# A helical minibinder against an Inovirus Gp2 family protein

The target is an Inovirus Gp2 family protein from Gammaproteobacteria, possibly a single domain of it.

Target sequence: MNNHLQQLNQNTNPTYMGLAIIPGYTMIDDYLAKIKVVLDKAITEHPRTFVVRFDLHLPIQPNCVDMPNVYDSTVISRFIESFKAHVKYDLIAKKREGKRVHDCTIRYIWTKEKNESQQAHYHVALLLNHDTYFTLGNYDGSGNNLASKVYSAWASALGIEYFSISRYVHFPQDTPTYCVNINSSTYISDYNRVFCRLSYLAKLETKVFGTKEKSFGYSLK

The binder is an 88-residue minibinder with this starting sequence: MSDIAERLANASDEELVEIYEEELEEYIERARRVGGASPEQIAVQFQYQFLDLLAEAARALGLDSDEWFEDHEELFEEFDEILERRLR

This is the structural model for those sequences.
């Protein structure tokens, strides 16, 4: 029964609406459409858009397999809510210090995937105002920066101490961040590069289907 | 909802300050037992953890956590002073 559902929603073309997508995967067309909508909304509101890509890993569940919700979508929702709270506080603190504060709508795309070890993990993209945040900062947890906010938000979502979180958050070694500026002479190439990078989240392989849990989520604003 | 978030949801501003100080001392003690964290790391890490508890408490009351944060800027200023004084 489920064998035919895959064929109805799959994209094997090297492009989507004329945009390059990451090669070597079968894509879910609806997910590509949602990625494009989120990216376009981000750029429309924030002409300089900052995109951050990272992975969130779940700890190994100790030995109780009758606890059904350790890997459900509520953990990623708790992450997003925690990250939003950290940004809100940061902006309040900057305003109190007399700094110019740029509004920053928190947009996101995430997908849940499962590998051969049966540990689920999330691929996450955040889309932010580049005028507000333009770097991750260092990863050591000593600064008020985006990396610290990501680490702390995931620790909160998992209900574990910050001291234990570093092995469950992974920033790509080569290029975790991108900037897209609608007013730049390189706008079209930067947009295409970002869309291609984000298309990875739309790949069919390793997605979890046929459960109550979502395998793909995105911001509606 | 956590026990601390429930406690925060029912707390006056004065009680929130007391809870903040209690949780900070407990966090410092746990961080010392684990070892390796600098005062700067402890300060950043604790502040984020406590903010998450406050946001949870606000949501449990049916409040918008962003608005709650804006309405309590003076409380956050006092938290920052406590944190800086303790970890100076």
């Amino acid at each position: 029964m489920n064998n035919h559902l895959q064929q109805l929603n799959q994209n094997t073309n090297p492009t989507y609406m004329g945009l390059a997508i990451i090669p070597g995967y079968t894509m879910i067309d609806d997910y590509l459409a949602k990625i494009k909508v989120v990216l376009d909304k981000a750029i429309t509101e924030h002409p300089r858009t900052f995109v951050v890509r990272f992975d969130l890993h779940l700890p190994i569940q100790p030995n109780c397999v009758d606890m059904p919700n350790v890997y459900d979508s509520t953990v990623i929702s708790r992450f997003i809510e925690s990250f939003k709270a950290h940004v809100k506080y940061d902006l309040i603190a900057k305003k109190r210090e007399g700094k110019r504060v740029h509004d920053c709508t928190i947009r996101y795309i995430w997908t849940k995937e499962k590998n051969e070890s049966q540990q689920a993990h999330y691929h996450v993209a955040l889309l932010l105002n580049h005028d507000t945040y333009f770097t991750l900062g260092n990863y050591d947890g000593s600064g008020n920066n985006l990396a610290s906010k990501v680490y702390s938000a995931w620790a909160s979502a998992l209900g574990i101490e910050y001291f234990s979180i570093s092995r469950y958050v992974h920033f790509p070694q080569d290029t975790p961040t991108y900037c897209v500026n609608i007013n730049s002479s390189t706008y079209i190439s930067d947009y295409n590069r970002v869309f291609c990078r984000l298309s990875y989240l739309a790949k069919l392989e390793t997605k979890v289907f046929g459960t109550k849990e979502k395998s793909f989520g995105y911001s509606l604003k | 909802m956590s026990d601390i978030a429930e406690r925060l949801a029912n707390a006056s501003d004065e009680e929130l300050v007391e809870i903040y100080e209690e949780e900070l001392e407990e966090y410092i003690e746990r961080a010392r037992r684990v070892g390796g964290a600098s005062p700067e790391q402890i300060a950043v890490q604790f502040q984020y953890q406590f903010l998450d508890l406050l946001a949870e408490a606000a949501r449990a009351l049916g409040l918008d956590s962003d608005e709650w944060f804006e309405d309590h800027e003076e409380l956050f200023e006092e938290f920052d002073e406590i944190l800086e004084r303790r970890l100076r």

The target's site combines a helical face running from E81 to R96, a loop from D140 to N145, and a neighbouring region that includes S152, S156, Y162 and F163. Binder helices 2, 3 and 4 cover it. All structures and effects here are computational, coming from a prediction model rather than an assay.

## Helix 4 and the target's helical face

Once F69L is made in binder helix 4, the predicted interaction with the target is undermined. F69 rests against target A85, whereas leucine touches K88 instead. Binder Q45 and L51 pick up contacts with target F163 and H86, but these apparently do not replace the ring's coverage of A85. The starting sequence remains the working design.

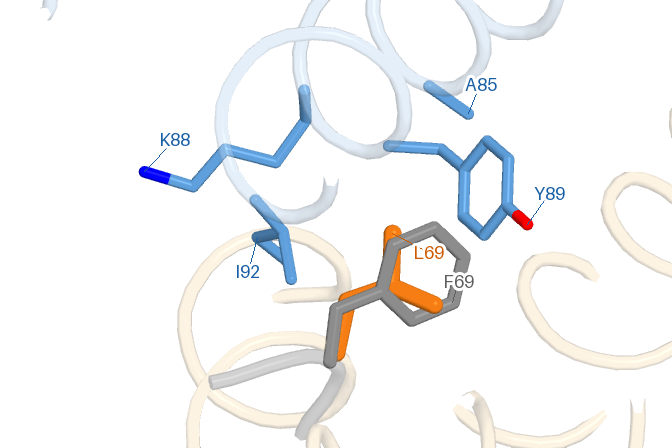
F69L beside target A85, K88, Y89 and I92, with the old side chain gray, the new one orange and target residues blue. Dashes in these pictures mark polar contacts in a single prediction; the text counts only contacts that most of the models share.

With E73Q, the modelled association with the target seems to hold. Glutamate and glutamine both lie against target I92, which suggests that this helix 4 contact depends on the side chain's carbon stem more than its charge. The edit is not carried forward.

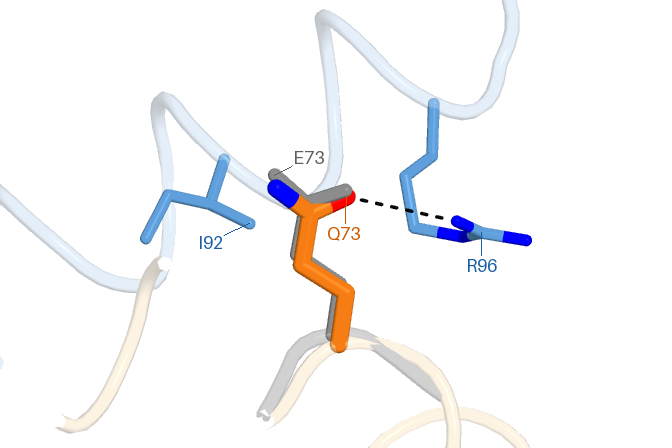
E73Q with target I92 and R96.

Per the model, D80Y probably lowers affinity for the target sharply. D80, farther along helix 4, hydrogen-bonds to target Y89 and forms a salt bridge with R96. With tyrosine, the model cannot place the binder reliably, so there are no new contacts to read. A bulky ring may not fit where the short carboxylate sits. D80 stays.

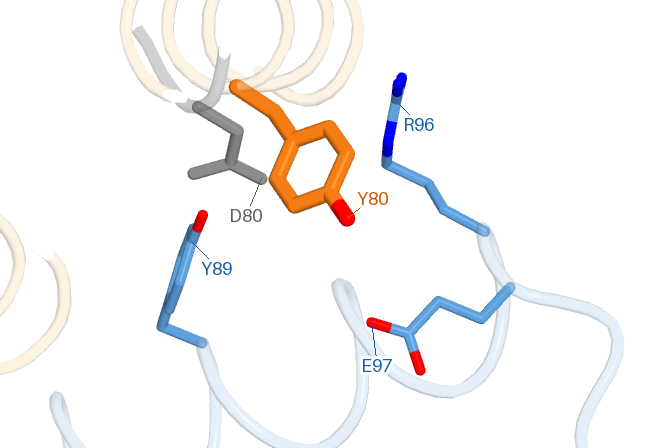
D80Y with target Y89, R96 and E97.

## Helix 3 and its polar surroundings

Once D52V is made, the predicted interaction is severely weakened. Binder D52 nestles among target S82, H86 and S156 and hydrogen-bonds to them. The valine design has no dependable bound arrangement. Valine cannot form side-chain hydrogen bonds, so it plausibly leaves these polar groups covered but unsatisfied. The working design keeps D52.

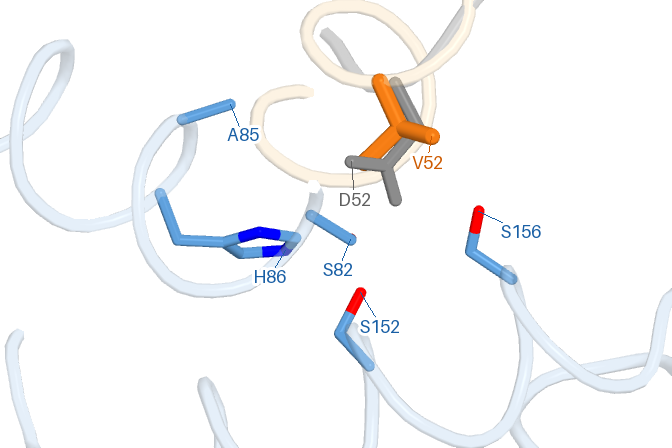
D52V with target S82, A85, H86, S152 and S156.

With V44R, the computed association seems to improve. Binder V44 touches S142 and G143 in the target loop. Arginine keeps those contacts, reaches N144 and hydrogen-bonds to the G143 backbone. Binder Q45 also gains hydrogen bonds to the target's G141 backbone and S152, while binder Q47 meets target Y89. A long hydrogen-bond donor likely suits this glycine-rich loop, whose backbone is accessible. V44R joins the working design.

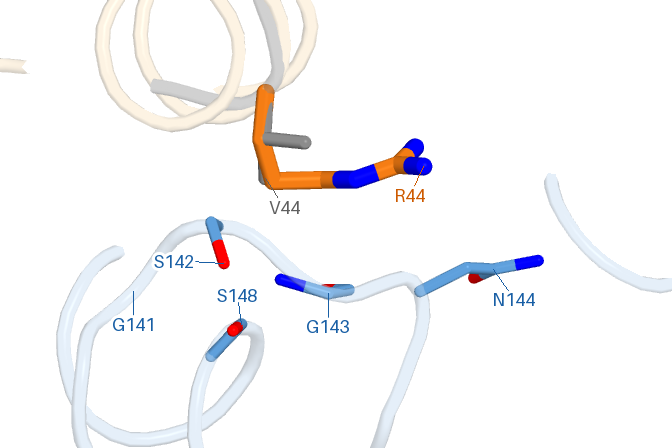
V44R with target G141, S142, G143, N144 and S148.

## Helix 1 and helix 4

Per the model, D3R probably does not alter affinity. Neither aspartate nor arginine makes a lasting target contact from this position in binder helix 1, which likely explains why reversing the charge matters so little. The edit is set aside.

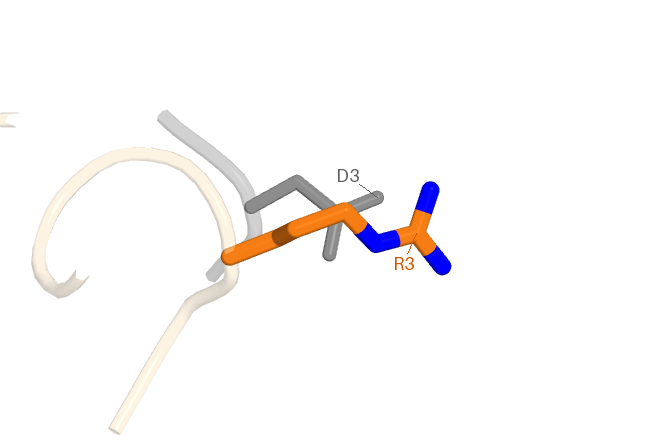
D3R, with no target residue near enough to be drawn.

Once F69L is made again, now alongside R44, the predicted interaction is greatly undermined. Here binder F69 touches both A85 and K88 on the target, and leucine retains only K88. Binder L51 gains contacts with target A85 and H86, but R44 loses S142 and G143, and Q45 loses its bond to the G141 backbone. The ring may therefore help seat the whole binder, including parts well away from it. F69 is retained.

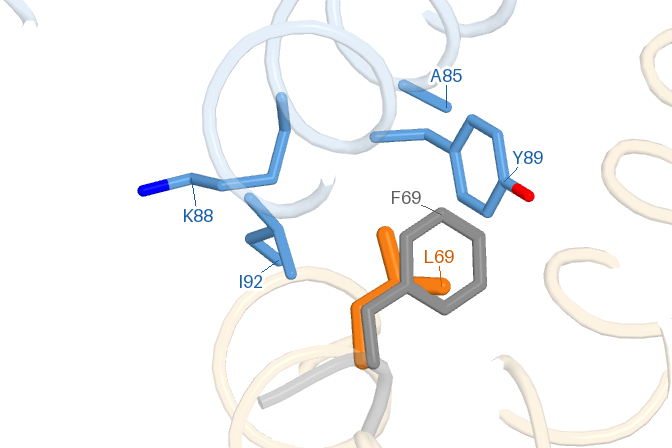
F69L in the R44 background, with target A85, K88, Y89 and I92.

## Helix 3 at the target loop

With Q45I, the modelled association seems to deteriorate. Binder Q45 hydrogen-bonds to the target's G141 backbone and S152 while leaning on Y162. Isoleucine touches Y162 and F163 but cannot make those bonds. Binder R44, Q47 and Y48 form new hydrogen bonds, yet Y27 and A31 lose target F163, and Q41 loses S142. The amide appears more useful here than extra nonpolar contact, and Q45 stays.

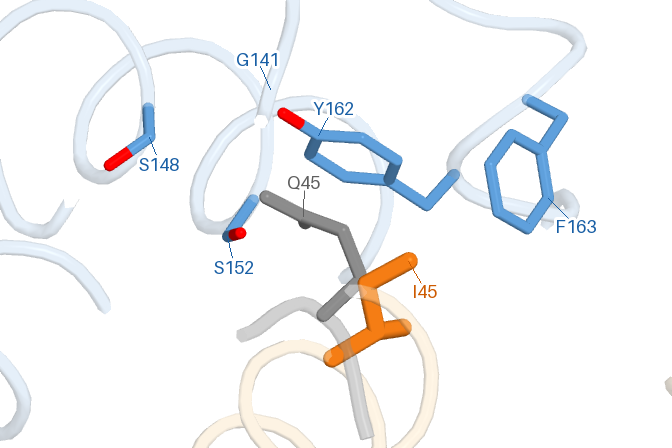
Q45I with target G141, S148, S152, Y162 and F163.

Per the model, Q41E probably lowers affinity by a wide margin. Binder Q41 hydrogen-bonds to the backbone of target D140 and touches S142, while glutamate holds no stable contact. It lacks the amide's donor group and brings negative charge toward D140, either of which could disfavor it. Binder Q47 and Y48 gain hydrogen bonds, but the Q45 bond to target G141 disappears, as do contacts from A31 to F163 and Y48 to S148. The edit is dropped.

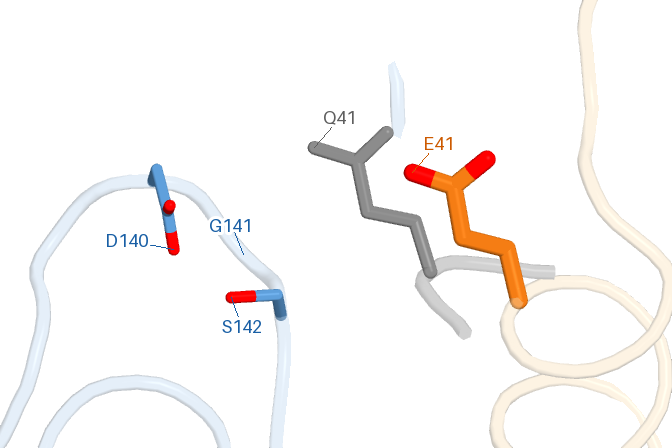
Q41E with target D140, G141 and S142.

Once Q41N is made, the predicted interaction is much weaker. Asparagine keeps the amide but is a carbon shorter, and it only grazes target G141 and S142, without the D140 backbone bond. Binder Y27 and A31 lose target F163 and R44 loses S142, although Q47 and Y48 gain hydrogen bonds and R59 pairs with target E81. Taken with glutamate, this suggests that the position needs both a donor and enough reach. Q41 remains.

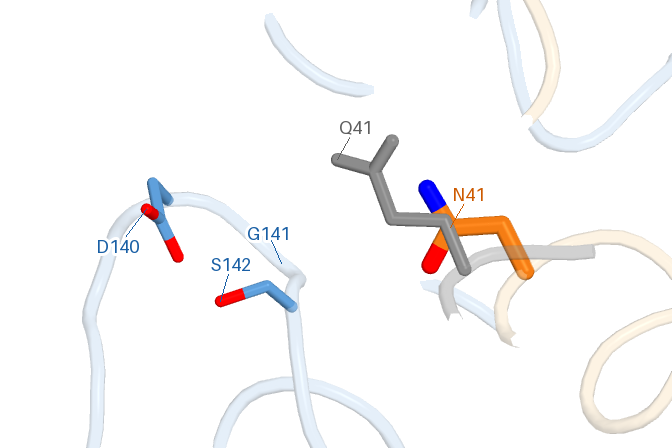
Q41N with target D140, G141 and S142.

## The middle of helix 3

With L51V, the computed association seems to improve. Binder L51 contacts target Y89, whereas the smaller valine contacts both A85 and Y89. Valine branches at the beta carbon, close to the backbone, and that shape may fit more snugly against the target helix. The working design now carries V44R and L51V.

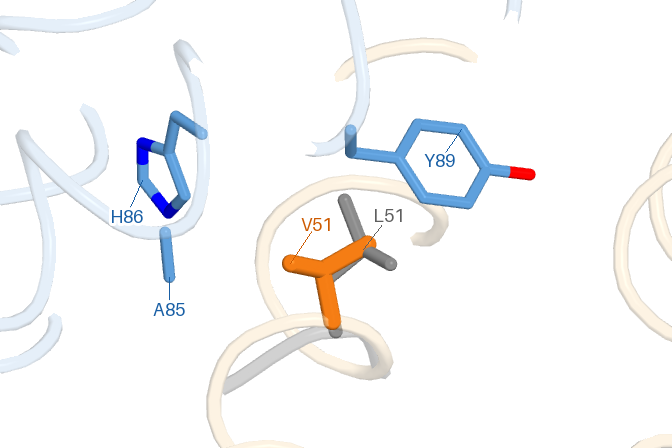
L51V with target A85, H86 and Y89.

Per the model, V51I probably leaves affinity unchanged. Isoleucine touches target A85 and Y89 just as valine does. Since it has the same size as the original leucine, branching seems to matter more here than volume. V51 stays.

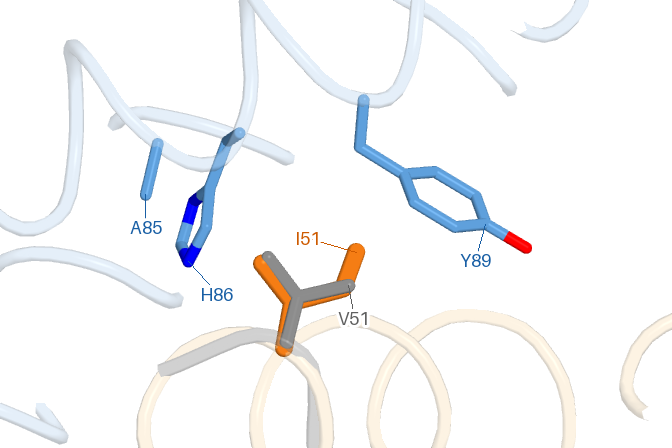
V51I with target A85, H86 and Y89.

Once V51T is made, the predicted interaction is preserved at the level of the working design. Threonine also meets target A85 and Y89, despite replacing a methyl group with a hydroxyl. This again points to beta-branched shape, with some tolerance for polarity. Valine is kept.

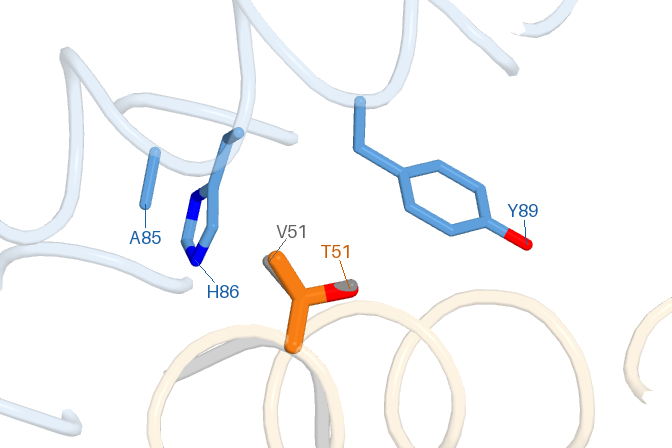
V51T with target A85, H86 and Y89.

With Y48D, the modelled association seems to worsen. Binder Y48 spans target H86, S148, K149 and S152 and hydrogen-bonds to K149. Aspartate touches H86 and S152, with a backbone hydrogen bond to the former and a hydrogen bond to the latter, but no longer reaches S148 or K149. Binder Y27 and A31 also lose target F163, and R44 loses contact with G143. The new bonds apparently cannot make up for the ring's broad coverage, and Y48 is retained.

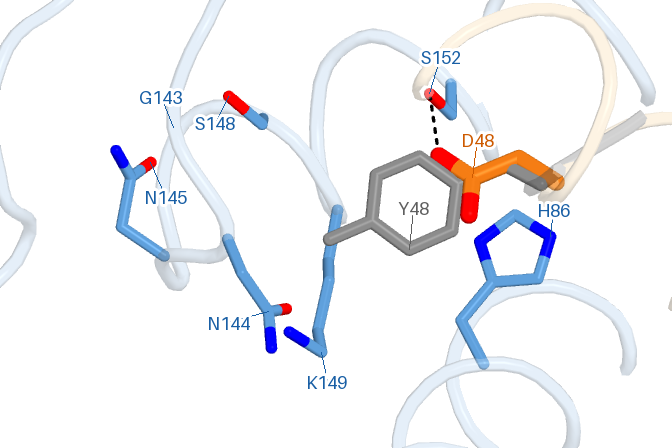
Y48D with target H86, G143, N144, N145, S148, K149 and S152.

## Helix 4 near target R96

Per the model, D80S probably has little effect on affinity. Serine keeps the hydrogen bond to target Y89 but gives up the salt bridge with R96, which binder E73 and E77 now pair with instead. Set beside the tyrosine result, this suggests that a small polar side chain matters more than charge here, at least with other acids nearby. The working design keeps D80.

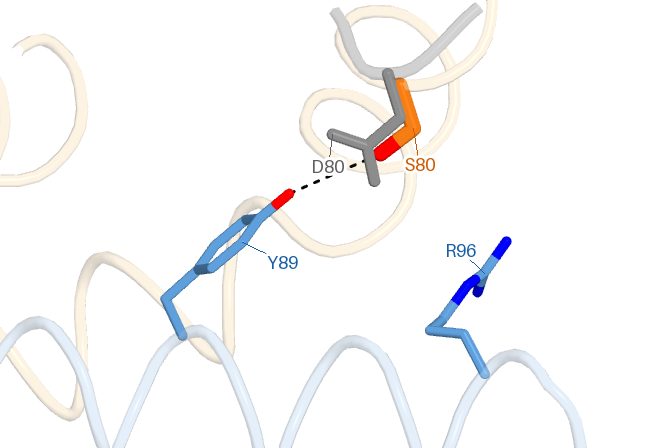
D80S with target Y89 and R96.

## What the target wants from a binder

The best design carries V44R and L51V. Its interface is modelled with confidence, and its predicted binding is far better than that of the start.

Final sequence: MSDIAERLANASDEELVEIYEEELEEYIERARRVGGASPEQIARQFQYQFVDLLAEAARALGLDSDEWFEDHEELFEEFDEILERRLR

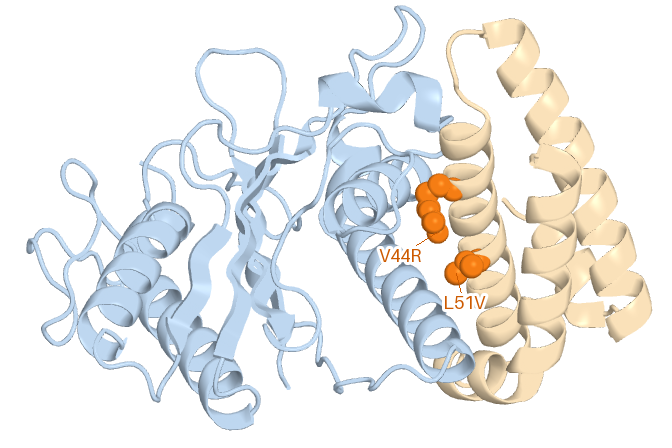
The whole final complex, with the target pale blue, the binder pale orange and side chains that differ from the start as orange spheres.

At the target loop, the predictions favor long hydrogen-bond donors from helix 3: Q41 for the D140 backbone, R44 for the G143 backbone, and Q45 for the G141 backbone and S152. They disfavor a shorter or acidic residue at binder position 41 and isoleucine at 45.

In the centre, they favor binder Y48 for its broad coverage and D52 for its bonds to target S82, H86 and S156. Aspartate at 48 and especially valine at 52 are best avoided. Position 51 prefers a beta-branched side chain against target A85 and Y89, with valine, isoleucine and threonine faring alike.

On helix 4, the predictions favor phenylalanine over leucine at 69, over target A85, and a small hydrogen-bonding residue rather than tyrosine at 80, beside target Y89. Charge appears flexible at binder positions 3 and 73. Binder Y27, R30 and A31 engage target E161 and F163, and E70 pairs with K88, but these positions are not varied, so their preferences remain open.